# A nanobody on the helical face of a KTSC domain

The nanobody covered a mostly helical surface of a KTSC domain-containing protein, where an arginine and a tyrosine lay beside a pair of alanines and a short stretch of larger side chains. All structures and outcomes described here were predicted by a model, and none was measured.

Target sequence: MNISSSNIRTADYDRKSRTLTMVFINRPRWVYTYYNVPPTVWTRFLQSNSKGQYFSAAIRDIYQYSRTIK

Starting nanobody: QVQLQESGGGLVQPGGSLRLSCAASGSVSSIFFMGWYRQPPGKQREWVATIFDDGTLKYADSVKGRFAISRDNAKNTVYLQMNDLKPEDTAVYYCNADSNGGLSWGQGTQVTVSS

Predicted starting complex, target first:
């Protein structure tokens, strides 16, 4: 899912695996995968007025992640 | 939208303890989580702990075993019990909350662990 934000280019969520996949504008070759993200957090992210601020405050440091070059 | 007020900060010696409080007011019936961040001098704000509406607790690795987050639903207040404090715990501590009205932050309370 494409997200309009100053920091985030794309964000996608898989309910089965509970993983959040993100690509940031300033690192377009890197795909970040956040693990064990509750569906309610994804819903709140989508509803937020600032996706970048919500990510920084509610996701970035709380959930474990990995990253790969694509 | 909720309003948040932190209290309980102060000056403490290494090895000491403090208990921070964050009282929520306003539209408190729809809070999804509350948590604590801190901003050390000259550094970026960093996550400390979060308590979710289902009771799940999460902690940053640097505070596990020393800090405990808890909530009193009757008072709409979240606590951070900080034990075995170290100089590197010195920071402004901020409470945050997510509710139907969006993300809210408190104004912060200073914790200073003297060396």
């Amino acid at each position: 899912m494409n997200i309009s934000s100053s920091n985030i280019r794309t964000a996608d969520y898989d309910r089965k695996s509970r993983t959040l996949t993100m690509v940031f504008i300033n690192r377009p070759r890197w795909v970040y995968t956040y693990y064990n993200v509750p569906p309610t957090v994804w819903t709140r992210f989508l509803q937020s007025n600032s996706k970048g601020q919500y990510f920084s405050a509610a996701i970035r440091d709380i959930y474990q992640y990995s990253r790969t070059i694509k | 939208q909720v309003q948040l007020q932190e209290s309980g900060g102060g000056l403490v010696q290494p090895g000491g303890s403090l208990r921070l409080s964050c009282a929520a007011s306003g539209s408190v019936s729809s809070i999804f989580f509350m948590g604590w961040y801190r901003q050390p001098p000259g550094k970026q704000r960093e996550w400390v702990a979060t308590i979710f509406d289902d009771g799940t607790l999460k902690y940053a690795d640097s505070v596990k075993g020393r800090f405990a987050i808890s909530r009193d639903n009757a008072k709409n207040t979240v606590y951070l019990q900080m034990n075995d404090l170290k100089p590197e715990d010195t920071a402004v501590y901020y409470c945050n909350a997510d509710s139907n009205g969006g993300l809210s932050w408190g104004q912060g309370t200073q914790v200073t662990v003297s060396s």

Residues are numbered sequentially along each chain, without an antibody numbering scheme. Target residues are labelled as such, and all others belong to the nanobody.

Initially, CDR1 and CDR3 met target R44, Y54, A57 and A58, while CDR2 reached target I62 and Y63. Framework residues Y37 and W105 rested on target A57, and W47 on target D61 and I62. Each trial mutated the baseline, the best design up to that point.

## Around target R44, A57 and I62

Trial 1 combined K58R and G102N. K58 had packed against target I62 and Y63, while G102 only grazed target R44. The pair was predicted to destabilize the complex severely, and no reliable binding pose emerged. Arginine preserved the charge, so its broader tip, or the addition of a side chain at 102, may have been the difficulty.

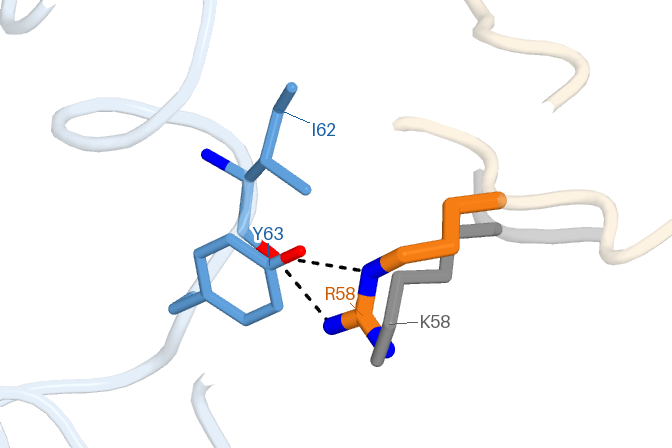
K58R beside target I62 and Y63, with the old side chain in gray, the new one in orange and target residues in blue. In every panel, a dashed line is a polar contact in that particular model; the discussion ignores those that don't recur across predictions.

In trial 2, F32Y added a hydroxyl to the ring lying on target R44, and G101S altered a residue with no lasting target contact. This variant scored below the baseline. Y32 still lay on the arginine and L103 gained a contact with target Y54, so the contacts did not explain the decline.

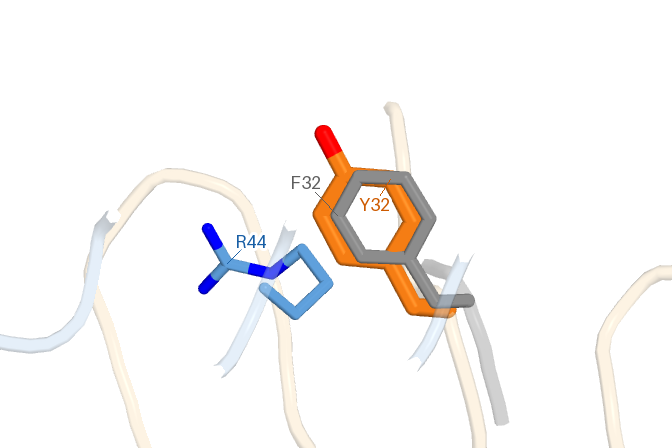
F32Y and target R44.

Trial 3 paired F32M, again at target R44, with L103F, where leucine had covered target A57. The predicted effect was strongly deleterious, leaving the docking uncertain. Methionine gave up a flat face suited to stacking on arginine, and phenylalanine may have been too bulky over the alanine.

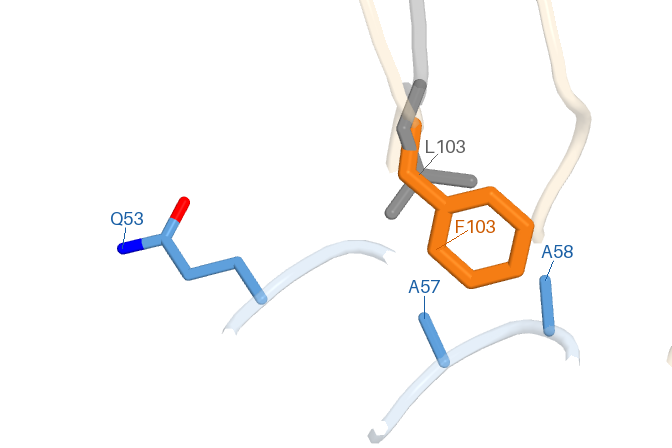
L103F near target Q53, A57 and A58, overlaid on the earlier design's pose.

Trial 4 introduced D98I and S99Q. D98 had formed a salt bridge with target R44 and both hydrogen-bonded to and packed on target Y54, while the backbone of S99 hydrogen-bonded to target R44. The variant scored below the baseline and could not be placed with confidence. Isoleucine could supply neither of the aspartate's polar bonds, a plausible cause.

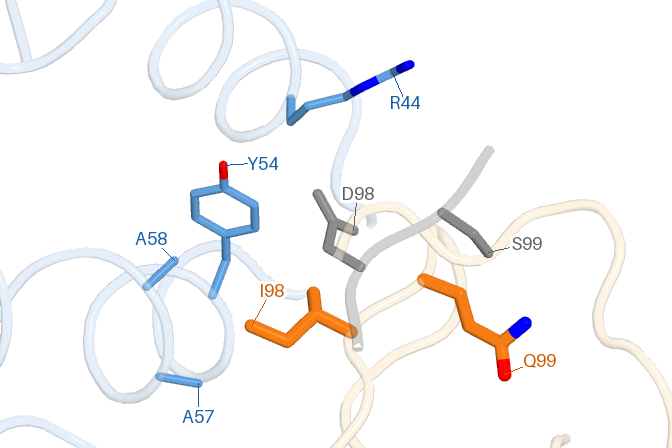
D98I and S99Q with target R44, Y54, A57 and A58.

Trial 5 joined F32Y to S99T, at two residues that met target R44 by ring and backbone respectively. Together they were predicted to stabilize the complex, and both entered the baseline. The two contacts persisted, and F33 now also packed on target Y54. Threonine's branched side chain may have steadied CDR3, although neither mutation was tested alone.

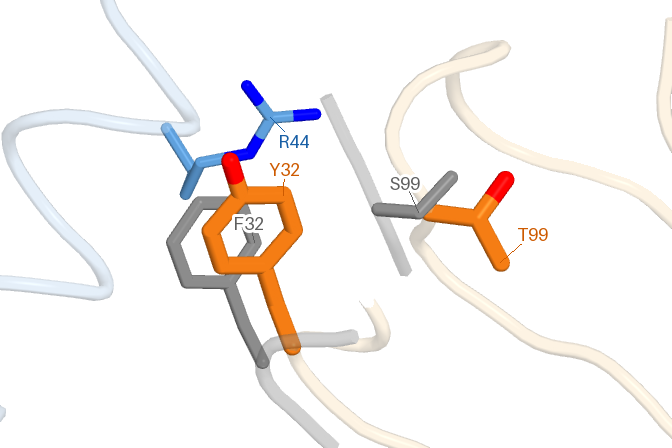
F32Y and S99T around target R44.

## CDR3 and its neighbors along the target helices

Trial 6 made F33Y and T99R. F33 had rested on target Y54 and A58, and T99 had held the backbone bond to target R44. The variant fell far below the new baseline, with no dependable pose. An arginine so near target R44 could have been repelled, and the added hydroxyl at 33 may have lacked room.

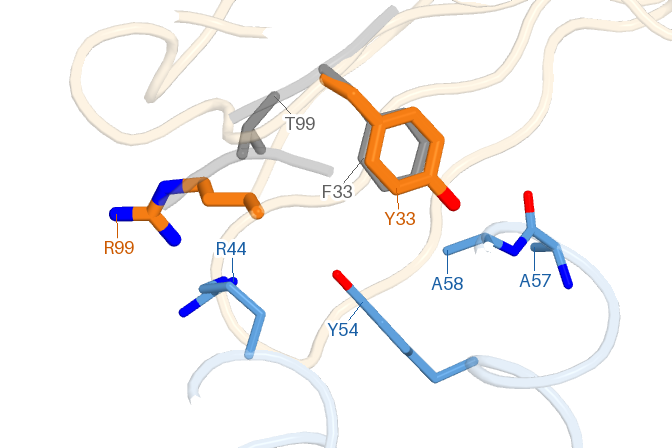
F33Y and T99R superimposed on the earlier pose, with target R44, Y54, A57 and A58.

In trial 7, N96V replaced a hydrogen-bond partner of the target A57 backbone, and L103T shortened a side chain touching target Q53 and A57. A large destabilization was predicted, and the binding mode was unresolved. Valine lacks a polar side chain and threonine offers less nonpolar surface, so both may have loosened the hold on this helix.

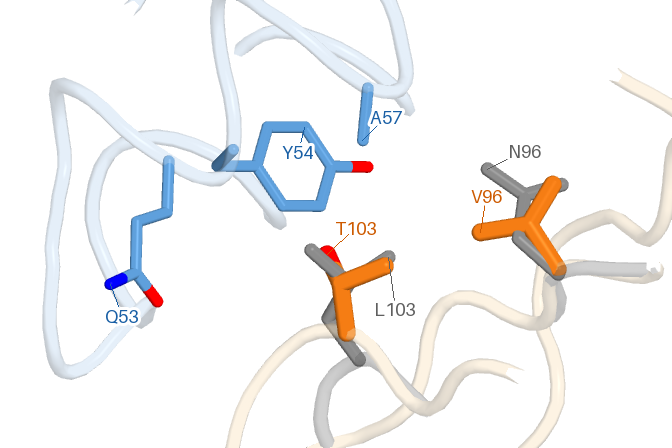
L103T and N96V near target Q53, Y54 and A57, laid onto the earlier pose.

Trial 8 combined T99L, at the backbone bond to target R44, with G102R, at the glycine that brushed the same residue. These were predicted to be highly deleterious and yielded no convincing pose. Both added bulk, which may have distorted the loop, and one brought positive charge toward the target's arginine.

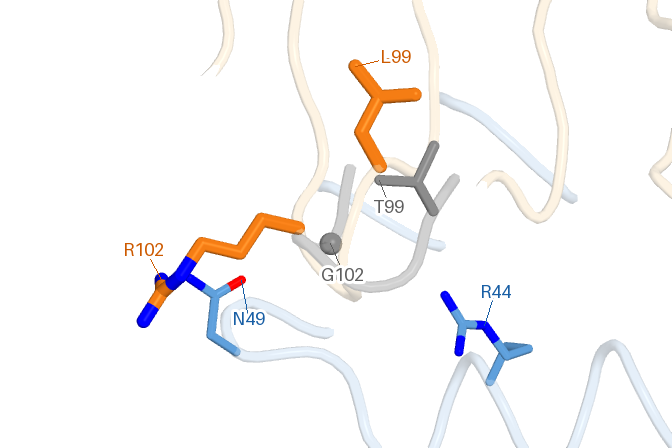
T99L and G102R with target R44 and N49.

Trial 9 tested Y32M and D98F, replacing the ring on target R44 and the aspartate linking target R44 and Y54. It scored below the baseline, and the nanobody shifted. M32 touched target R44, Q47 and Y54, while F98 lay against target S48, Q53 and Y54. F33, T50 and F52 gained packing too, but the salt bridge disappeared, as did the hydrogen bonds from Y37 to the backbone of target S56 and A57. The new packing apparently did not repay the lost polar bonds.

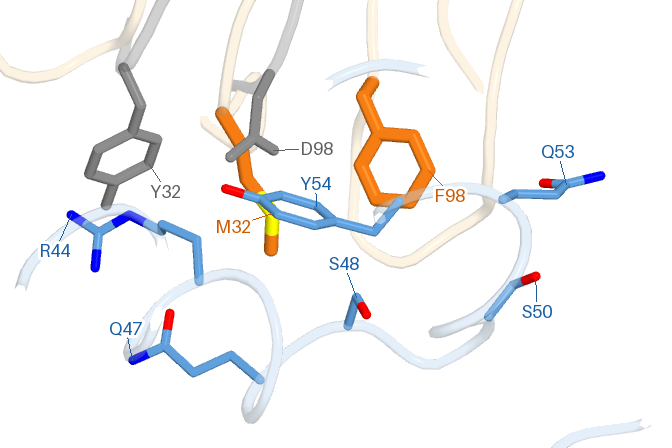
D98F and Y32M among target R44, Q47, S48, S50, Q53 and Y54.

Trial 10 coupled T50V, at a marginal contact with target I62, to D98G, which removed the side chain bonded to target R44 and Y54. The complex was predicted to be much less stable, with no well-defined pose. Valine is close to threonine in shape, making the missing carboxylate the likelier cause.

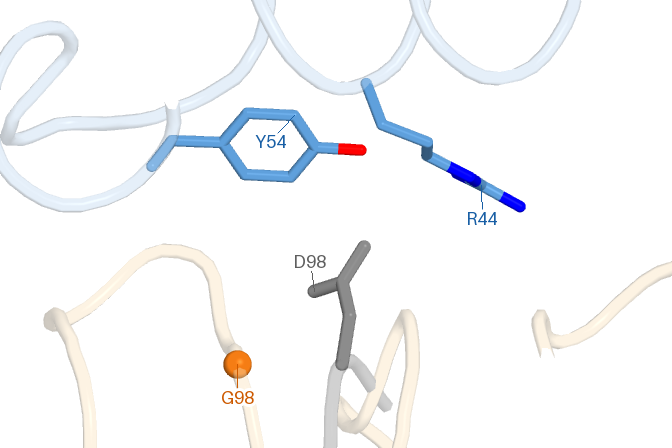
D98G beside target R44 and Y54.

In trial 11, F33L changed the ring on target Y54 and A58, and T99Y enlarged the residue whose backbone bound target R44. The result scored far below the baseline and lacked a credible pose. Leucine may have fitted the ring's place poorly, or tyrosine may have crowded CDR3.

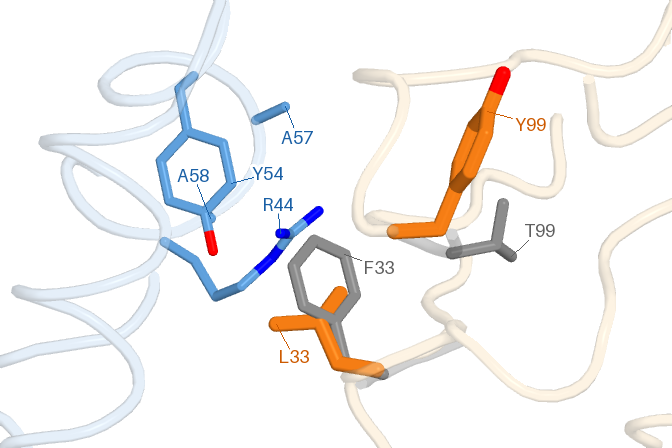
F33L and T99Y overlaid on the earlier pose, with target R44, Y54, A57 and A58.

## CDR2 and the adjoining loops

Trial 12 introduced F52I and D53E. F52 had only skimmed target V41, I62 and Y63, and D53 had no persistent partner. The pair was predicted to be beneficial and was carried into the baseline. I52 packed on target Y63, E53 just reached target T40, and T50 settled against target I62. The smaller residue at 52 may have let CDR2 sit closer, though the longer acid could also have contributed.

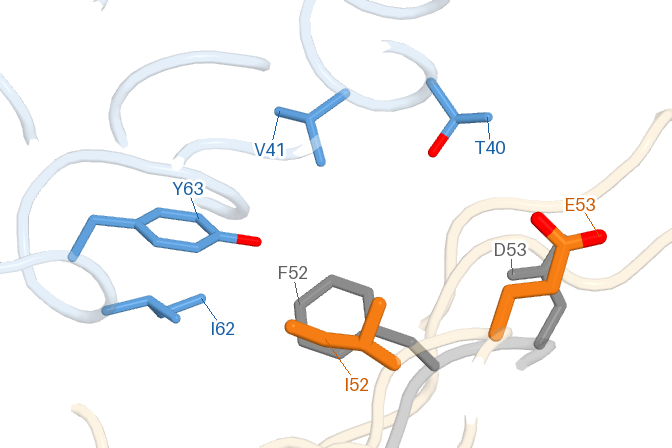
F52I and D53E with target T40, V41, I62 and Y63.

Trial 13 combined F33H, at the ring on target Y54 and A58, with D98I, at the salt bridge to target R44. It scored far below the updated baseline. In a shifted pose, H33 hydrogen-bonded to target Y54, I98 packed on target Y54, A57 and A58, and E53 took over pairing with target R44. However, Y37 lost its bond to target S56 and its packing on target A57, and I52 left target Y63. A salt bridge from elsewhere seemed a poor substitute for the original arrangement.

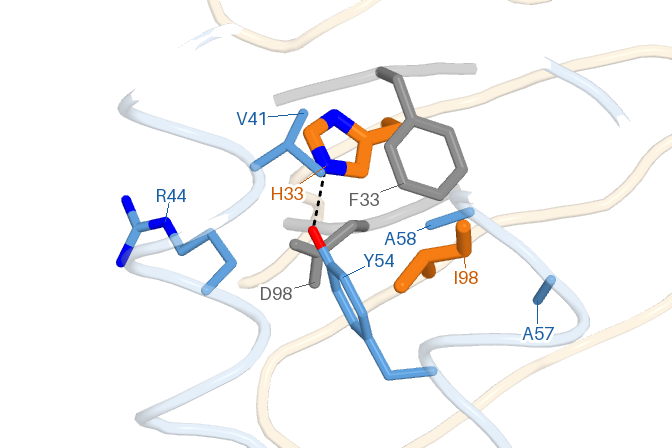
D98I and F33H with target V41, R44, Y54, A57 and A58.

In trial 14, F33S removed the ring covering target Y54 and A58, while E53D reversed the mutation near target T40. The model predicted a strongly deleterious effect and could not settle on a pose. Aspartate had been tolerated in earlier baselines, so suspicion fell mainly on the gap left by serine.

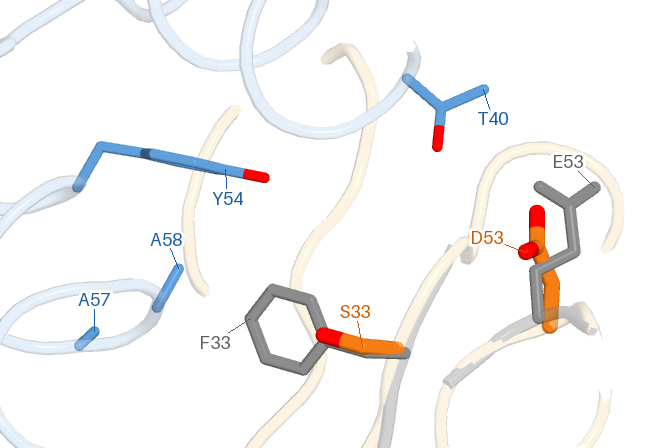
F33S and E53D laid onto the earlier pose, near target T40, Y54, A57 and A58.

Trial 15 brought I52Y and L103N to the residues packing on target Y63 and A57, respectively. Marked destabilization was predicted, with the nanobody's position uncertain. Tyrosine returned bulk to CDR2, and asparagine put a polar amide where leucine had met a methyl group. Either could have spoiled the fit.

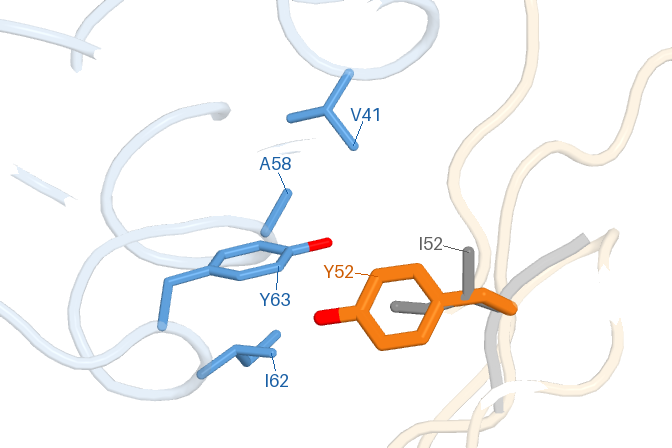
I52Y superimposed on the earlier pose, with target V41, A58, I62 and Y63.

## Between target R44 and Y54

Trial 16 used D98E to lengthen the acid bonded to target R44 and Y54, together with L103T over target A57. The variant scored far below the baseline, without a trustworthy pose. Glutamate kept the charge but may have overreached its partners. Because L103T had also appeared in trial 7, it remained an equally plausible cause.

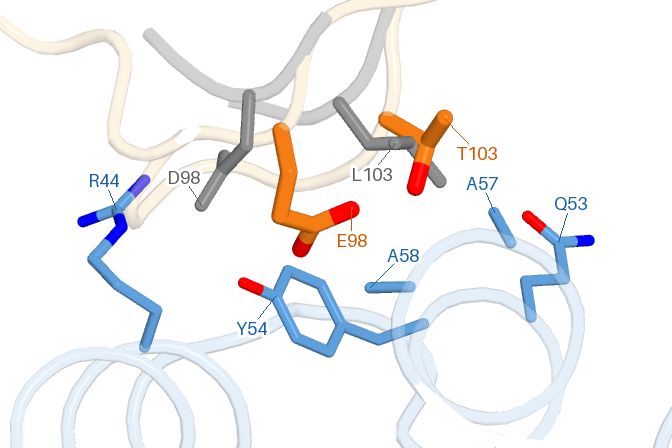
D98E and L103T overlaid on the earlier pose, with target R44, Q53, Y54, A57 and A58.

Trial 17 paired Y32F, restoring the original ring on target R44, with D98N, which neutralized that arginine's salt-bridge partner. This was predicted to be severely deleterious, and no firm pose was found. Phenylalanine had served in the starting design, so the result suggested that position 98 needed aspartate's charge as well as its shape.

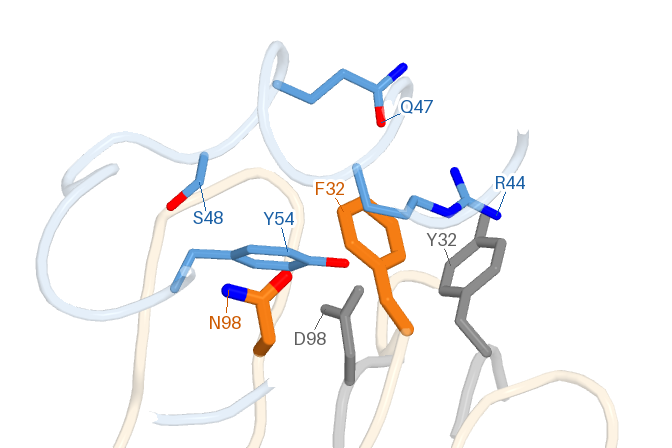
D98N and Y32F with target R44, Q47, S48 and Y54.

## What the surface favored

The best design came from trial 12 and carried F32Y, F52I, D53E and S99T. It scored far above the starting nanobody, with a moderately confident predicted interface.

Final nanobody: QVQLQESGGGLVQPGGSLRLSCAASGSVSSIYFMGWYRQPPGKQREWVATIIEDGTLKYADSVKGRFAISRDNAKNTVYLQMNDLKPEDTAVYYCNADTNGGLSWGQGTQVTVSS

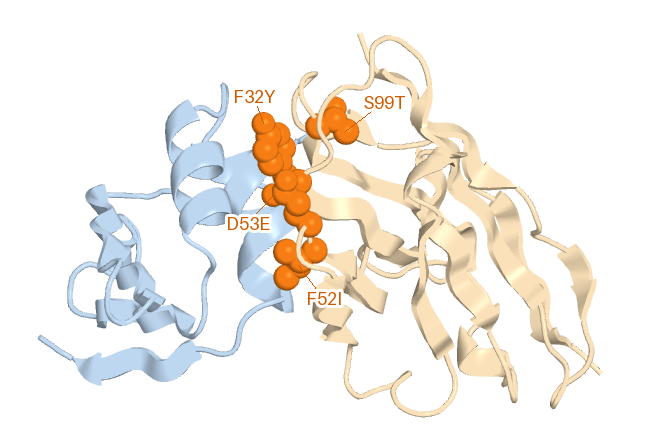
The final complex, with the target in pale blue, the nanobody in pale orange and side chains differing from the start as orange spheres.

Since mutations came in pairs, preferences at single positions remained inferences. Most consistently, the predictions favored aspartate at 98, linking target R44 and Y54, flanked by an aromatic ring at 32 and a small residue such as threonine at 99. Around target Y54, A57 and A58, they favored phenylalanine at 33 and leucine at 103, with Y37 and N96 hydrogen-bonding to the helix backbone. At target I62 and Y63, they favored compact isoleucine at 52, alongside W47, T50 and K58.

The predictions argued against replacing D98, F33 or L103, even with similar residues, against large side chains at 99, and against replacing the glycines at 101 and 102. They also disfavored gaining packing at the cost of the salt bridge from D98 and the backbone bonds from Y37.